Mutational analysis of a minibinder against a Cellulomonas methyltransferase

The target was the methylated-DNA--protein-cysteine methyltransferase of Cellulomonas, and the starting binder was a helical protein of 75 residues.

Target sequence: MTVRVLATRPDGPTVHTEVGSPMGAVTLIGVGEVLTGLLLPATRERNVTAAGAYGPRDDTALTAARTQLTEYLTGERSDFDLDVHLVGSAFQVRVWEGLLRIPYGQTWSYGELAADIGYDPRTSSRAVGAANGANRIAVVVPCHRVIGANGTLTGFAAGIERKRFLLDLERPPVPAESTLF

Starting binder sequence: MTERDRREVEEILDVYLDSTDPEEKRWYRNAAVRVIARSLVREHGYDVDQETWQRLQREARAMFEELAREYARRR

Predicted structure:
Amino acid sequence: MTVRVLATRPDGPTVHTEVGSPMGAVTLIGVGEVLTGLLLPATRERNVTAAGAYGPRDDTALTAARTQLTEYLTGERSDFDLDVHLVGSAFQVRVWEGLLRIPYGQTWSYGELAADIGYDPRTSSRAVGAANGANRIAVVVPCHRVIGANGTLTGFAAGIERKRFLLDLERPPVPAESTLF
Amino acid sequence: MTERDRREVEEILDVYLDSTDPEEKRWYRNAAVRVIARSLVREHGYDVDQETWQRLQREARAMFEELAREYARRR
């Protein structure tokens, strides 16, 4: 099961729906079952570039994404089986596709992500970080899994508290006592 | 709550009750609450709006406290 990146926008109107979460109401945006946006609540009402293009509310759309996000938020799901369409520059899309290679429960540095997509970490980490922060499909495209080389939680549009929540969620539940150390 | 979910909560409770580090205890509590909330969401259905999410989370936290007390007496 995997996130499938569709090269072209599917036919039909853009719509949105909402899912409750421990982080607040999450907005899902897409066309039919193809996810094009996932927006965590902003703590300061930040105006995300795509925010005005939600389309009308349609709770019959994006049913797989709603179900799978709820399963993820309860810790029952570790990977997604969804179609997505990424809208951005060629560089942004390359970065976001690189994010999809970061396994659940793991983190990469911005430099490691730069290297994974074929760029020099020493010169490209800032640009990779900017593209990471521009991710339109939070959680499913796991921009929360990229952290600073010294472990700092920067570069996440929804704020450091939500990034920490997602990272804590992805840590294994307390293992059997034999695996604590 | 299923037998599997209950067993998972009790495994977490063992380490939770033995932990003396407040940060570790908070982490174990949150993990156990998440398992309980999973059970509540499954019973409710996954079309969960924000108000329902908040209610189920409060219920899960209350259930955690009760289970922790009961388990502490039993072990």

The site on the target comprised a loop from Gly20 to Ala25, a helix and adjoining loop from Arg66 to Glu76, and a helix leading into the proline-rich stretch from Arg171 to Pro175. All structures and binding effects were computed from modelled interfaces rather than measured. Each mutation was made in the best binder so far, termed the working design, and the contact partners named belong to the target.

1. Val41Leu altered a helix 2 residue that only grazed the target's Thr70 and Thr74. Carrying it, the modelled complex appeared far less stable than the starting one. No reliable binding arrangement emerged, and such marginal contacts did not explain the loss.

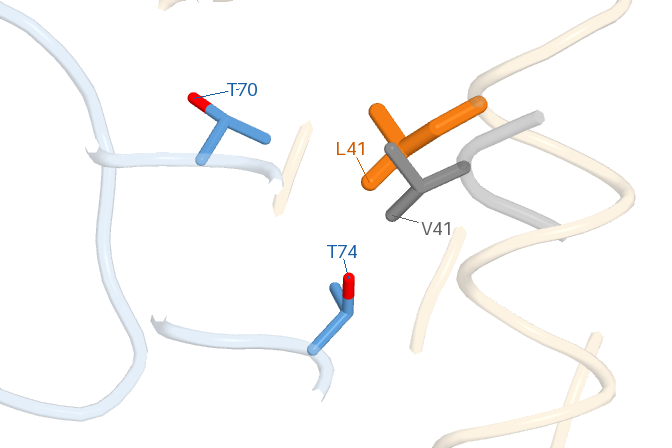
Val41Leu beside Thr70 and Thr74, with the old side chain gray, the new one orange and target residues blue. Each close-up shows one of several predicted models, with close polar atoms joined by dashes; the text follows the consensus of the predictions, so the two can differ.

2. Trp27Asp replaced a helix 2 ring that rested against Arg171, Pro172 and Pro173. The variant was predicted to bind far less tightly than the working design. Its placement was uncertain; a small, charged group probably suited the proline surface poorly.

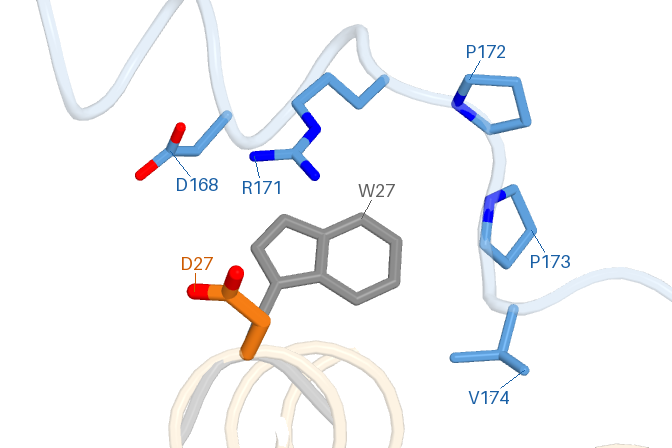
Trp27Asp, overlaid on the earlier pose, near target Arg171, Pro172 and Pro173.

3. Arg34Tyr changed a helix 2 residue lying against Thr74 and Leu169. Its predicted effect was to reduce binding sharply. No dependable contacts could be assigned, but a rigid ring may have fitted badly where arginine could bend.

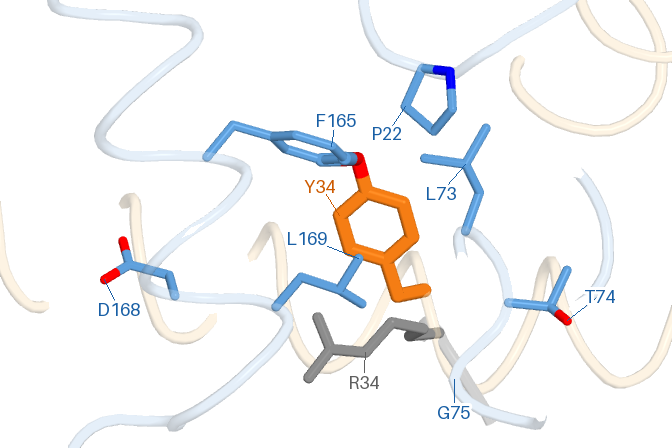
Arg34Tyr among target Thr74, Phe165 and Leu169.

4. Arg34Leu placed a branched aliphatic residue at the same contact with Thr74 and Leu169. This form performed far worse than the working design in the predictions. Its docking was unresolved, and leucine perhaps lacked arginine's reach or charge.

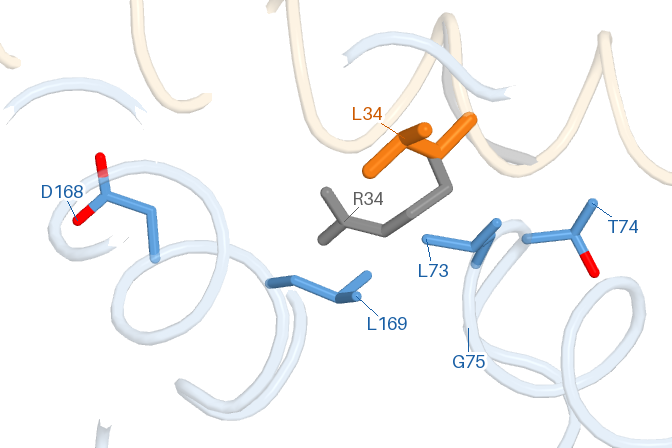
Arg34Leu, overlaid on the earlier pose, near target Thr74 and Leu169.

5. Asp47Glu lengthened a binder loop residue that formed a salt bridge with Arg66. The modelled complex appeared less stable than with the working design, and its geometry was uncertain. Since the charge was conserved, the position of the carboxylate may have mattered.

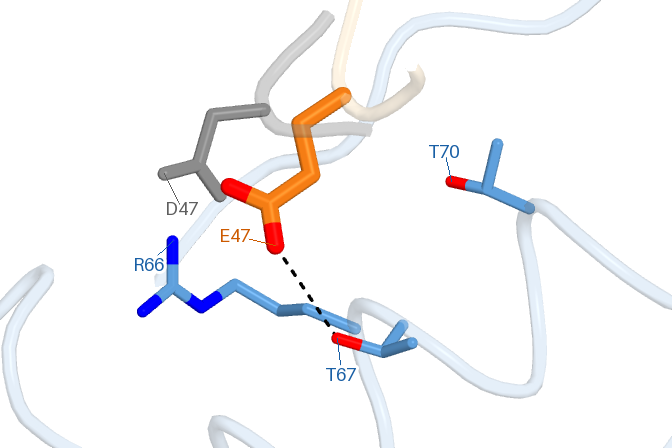
Asp47Glu with target Arg66, Thr67 and Thr70.

6. Tyr46Gln, in the same loop, removed a ring that touched Thr67 and Thr70. The variant was expected to bind far less tightly than the working design. It could not be placed reliably, suggesting that this version of the binder depended on the ring's packing.

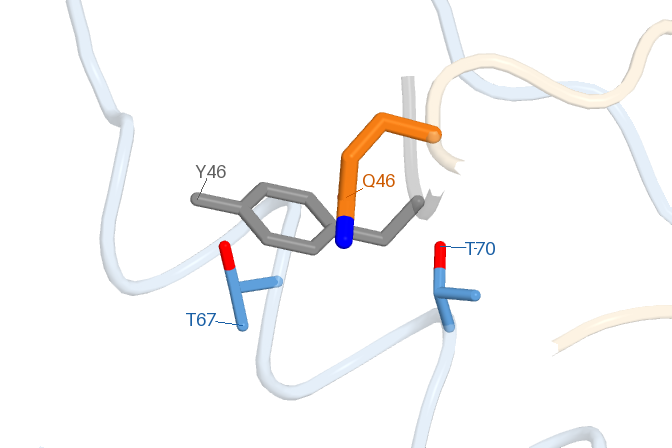
Tyr46Gln beside target Thr67 and Thr70.

7. Arg38Ile replaced a helix 2 residue that lay across Thr74 and Glu76. Its computed effect was a large reduction in binding. No clear interface formed, possibly because short, neutral isoleucine could neither span these residues nor complement the glutamate's charge.

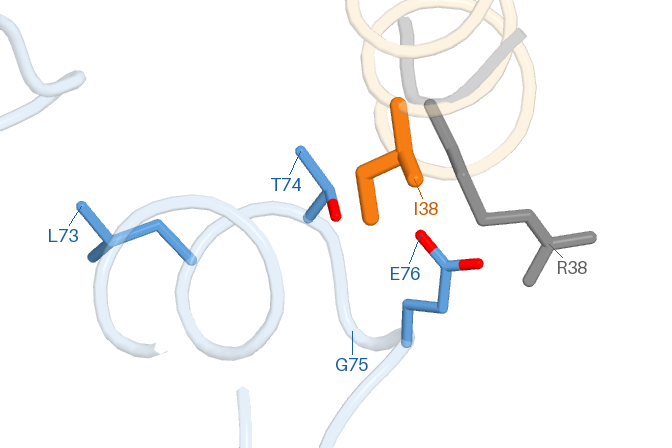
Arg38Ile, overlaid on the earlier pose, near target Thr74 and Glu76.

8. Gln50Phe altered a helix 3 residue that touched Gly20, Gly24 and Ala25 and hydrogen-bonded to the backbone of Ser21 and Ala25. This form was predicted to perform far worse than the working design. Its orientation was undetermined; phenylalanine's inability to make those hydrogen bonds was a likely cause.

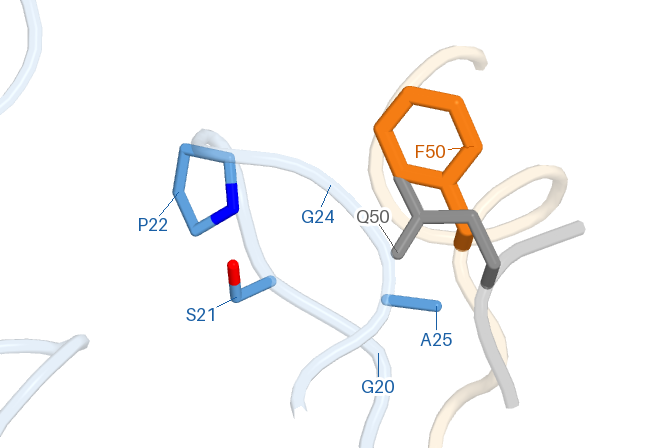
Gln50Phe at target Gly20, Ser21, Gly24 and Ala25.

9. Trp53Asn removed a helix 3 ring that covered Gly20, Ser21, Pro22, Leu73 and Thr74. With it, the modelled complex appeared far less stable than with the working design. No trustworthy arrangement resulted, and a small amide probably offered too little nonpolar surface.

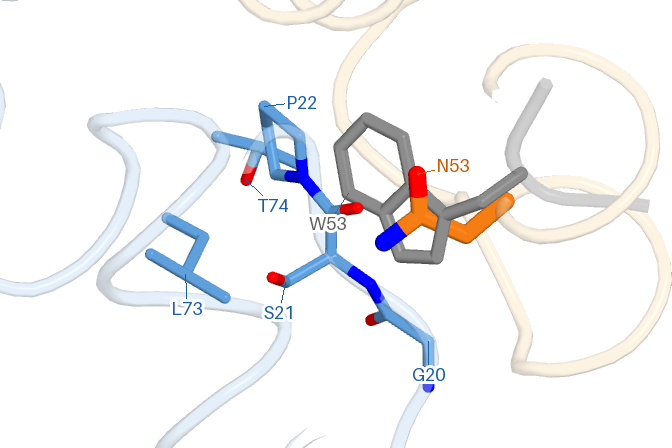
Trp53Asn with target Pro22, Leu73 and Thr74.

10. Ile12Glu introduced a charge in helix 1, where isoleucine touched Val174. The variant was expected to bind about as well as the working design, which remained the starting sequence. Glutamate made no persistent contact, so the original one presumably contributed little.

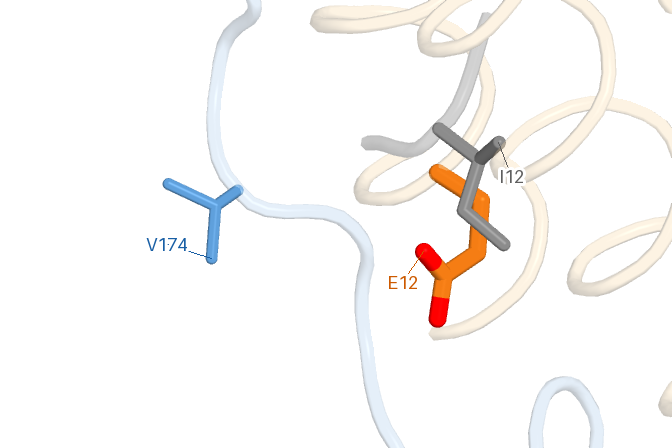
Ile12Glu near target Val174.

11. Trp53Met put a flexible thioether in place of the ring spanning Gly20 to Pro22, Leu73 and Thr74. Its predicted effect was to boost binding, and it entered the working design. Methionine retained only Gly20, Ser21 and Pro22. It may have fitted this loop more comfortably than tryptophan while supplying the nonpolar character that asparagine lacked.

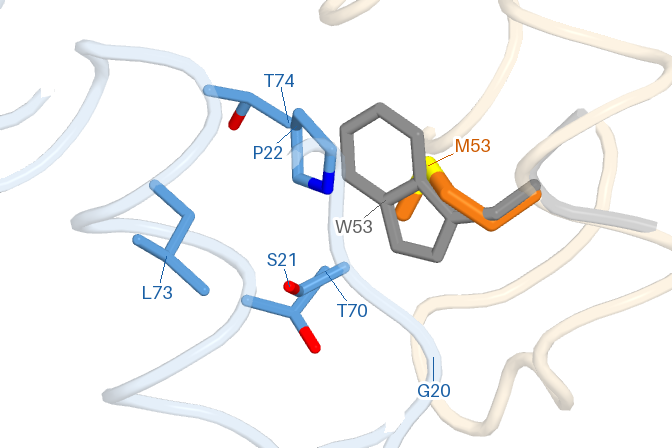
Trp53Met with target Gly20, Ser21, Pro22, Leu73 and Thr74.

12. Trp27Phe reduced the ring that now touched Asp168, Arg171, Pro172 and Pro173. In the predictions this form performed far better than the working design, and it was kept alongside Trp53Met. Phenylalanine preserved all these contacts except Pro172. The smaller ring perhaps seated more neatly, although the contacts alone did not explain the gain.

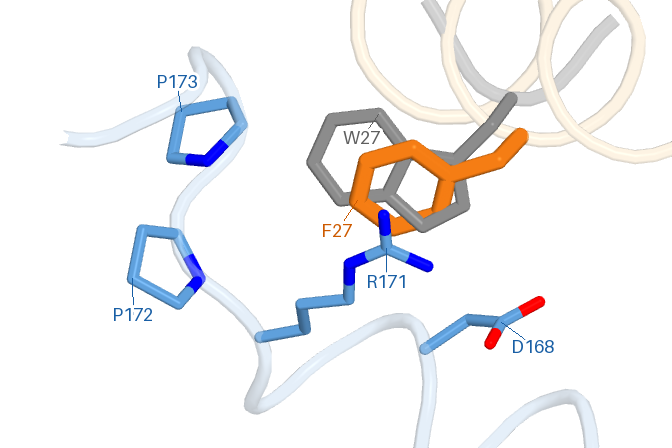
Trp27Phe with target Asp168, Arg171, Pro172 and Pro173.

13. Arg34Met substituted an unbranched, neutral chain for the arginine against Thr74 and Leu169. The modelled complex appeared less stable than with the working design. Methionine kept both partners and added Phe165, which suggested that arginine's length or charge was worth more than extra nonpolar contact.

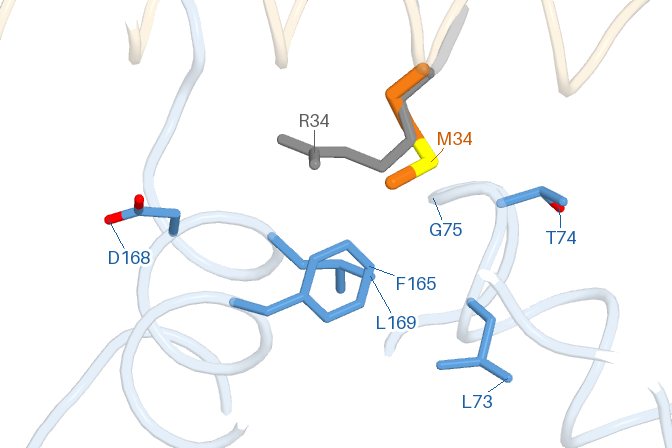
Arg34Met beside target Thr74, Phe165 and Leu169.

14. Phe27Asn exchanged the ring against Asp168, Arg171 and Pro173 for an amide. The variant was predicted to bind far less tightly than the working design. Asparagine had no lasting hold on the target and, like aspartate, was probably too small and polar.

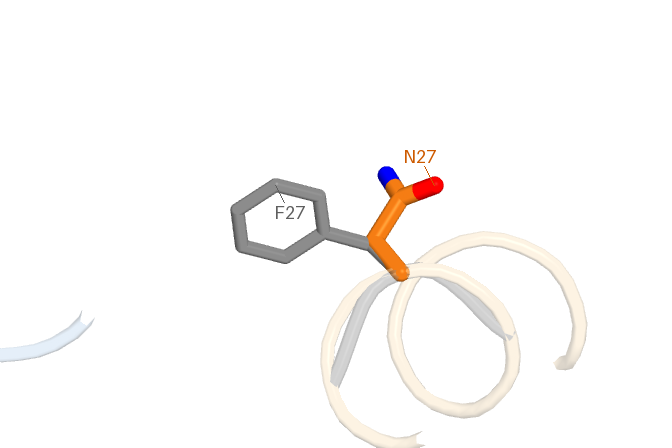
Phe27Asn, with the old binder overlaid on the new pose and no target residue close enough to draw.

15. Tyr46Lys replaced the loop tyrosine, which now lay against Thr70 and Glu71, with a backbone hydrogen bond to Thr70 and a hydrogen bond to Glu76. Predicted binding stayed about as it was, and tyrosine was retained. Lysine found no consistent partner, so the contacts did not explain the contrast with glutamine. Its charge may have helped near the glutamates, or the adopted mutations may have made this position less important.

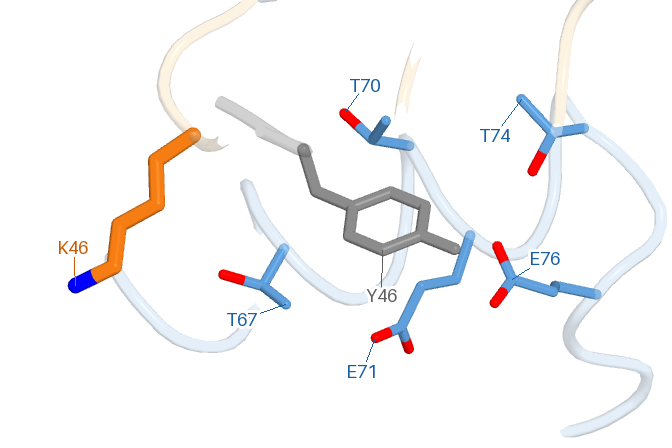
Tyr46Lys near target Thr70, Glu71 and Glu76.

16. Phe27Met put a nonaromatic, hydrophobic chain at the contact with Asp168, Arg171 and Pro173. This form was computed to perform far worse than the working design. Methionine touched only Pro173, while binder Ile12 lost Pro173 and binder Tyr28 lost Pro175. A ring here therefore seemed to support neighbouring contacts as well.

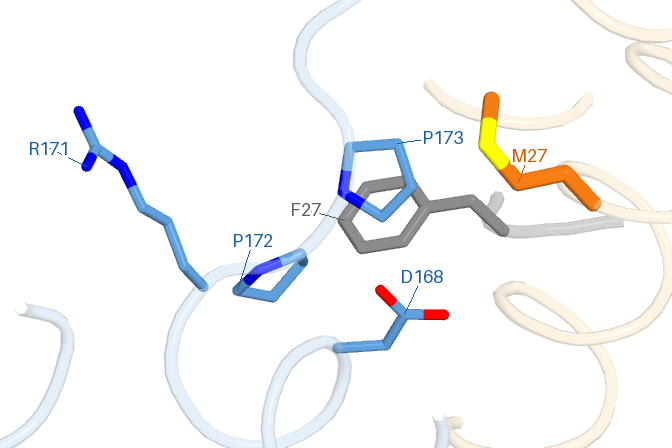
Phe27Met with target Asp168, Arg171 and Pro173.

17. Val15Trp enlarged a helix 1 residue that touched Pro175. Carrying it, the modelled complex appeared less stable than with the working design. Tryptophan met Pro173 and Val174 instead, and binder Tyr28 lost Pro175, suggesting that the added bulk displaced this target loop.

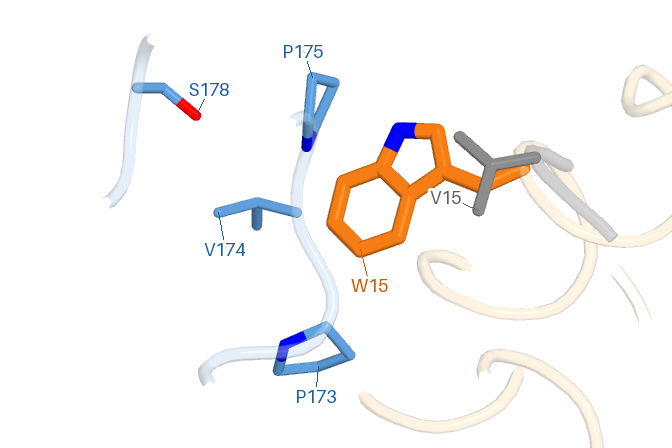
Val15Trp beside target Pro173, Val174 and Pro175.

18. Ala37Leu extended a helix 2 residue that had no regular contact with the target. The variant was expected to bind more tightly than the working design and was adopted. Leucine reached Thr74, probably filling vacant space, perhaps some of that left by the binder's former Trp53.

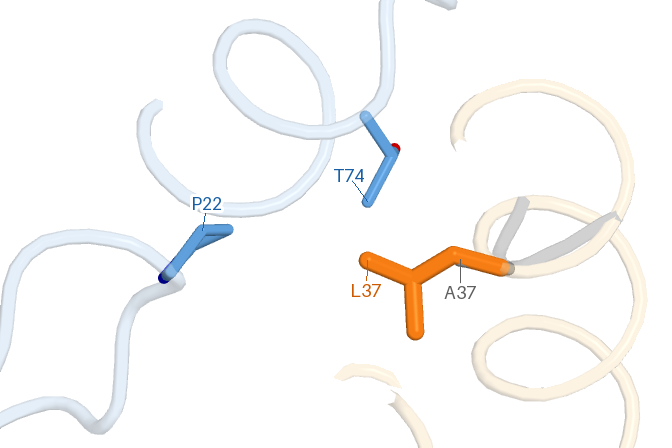
Ala37Leu with target Pro22 and Thr74.

The best design combined Trp27Phe, Ala37Leu and Trp53Met. It was predicted to bind far better than the starting binder, and its interface was modelled with confidence.

Final binder sequence: MTERDRREVEEILDVYLDSTDPEEKRFYRNAAVRVILRSLVREHGYDVDQETMQRLQREARAMFEELAREYARRR

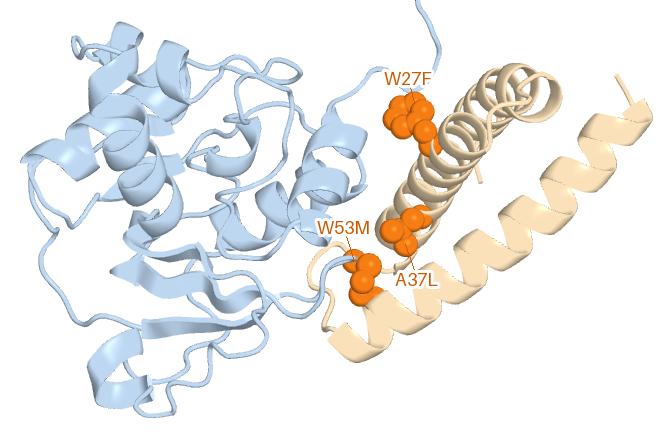
The final complex, with the target pale blue, the binder pale orange and the mutated side chains as orange spheres.

Taken together, the predictions favored a binder that engaged all three parts of the site. At the target's proline-rich stretch, they favored a compact aromatic ring at binder position 27, and valine over tryptophan at 15. At the target's Gly20 to Ala25 loop, they preferred flexible, nonpolar methionine at 53 and hydrogen-bonding glutamine at 50, beside a backbone hydrogen bond from binder Val48 to target Gly20. Around target Thr74, they favored leucine at 37, valine at 41 and long, cationic arginines at 34 and 38. Salt bridges flanked this patch, from binder Asp47 to target Arg66 and from binder Arg42, which was never varied, to target Glu76.

The changes to avoid, by these predictions, were nonaromatic residues at 27, a small polar residue at 53, neutral replacements for the arginines at 34 and 38, and added length or bulk at 15, 41, 47 and 50. Position 12 tolerated glutamate in the starting binder. Position 46 accepted lysine in one background but not glutamine in another, leaving tyrosine the best-supported choice.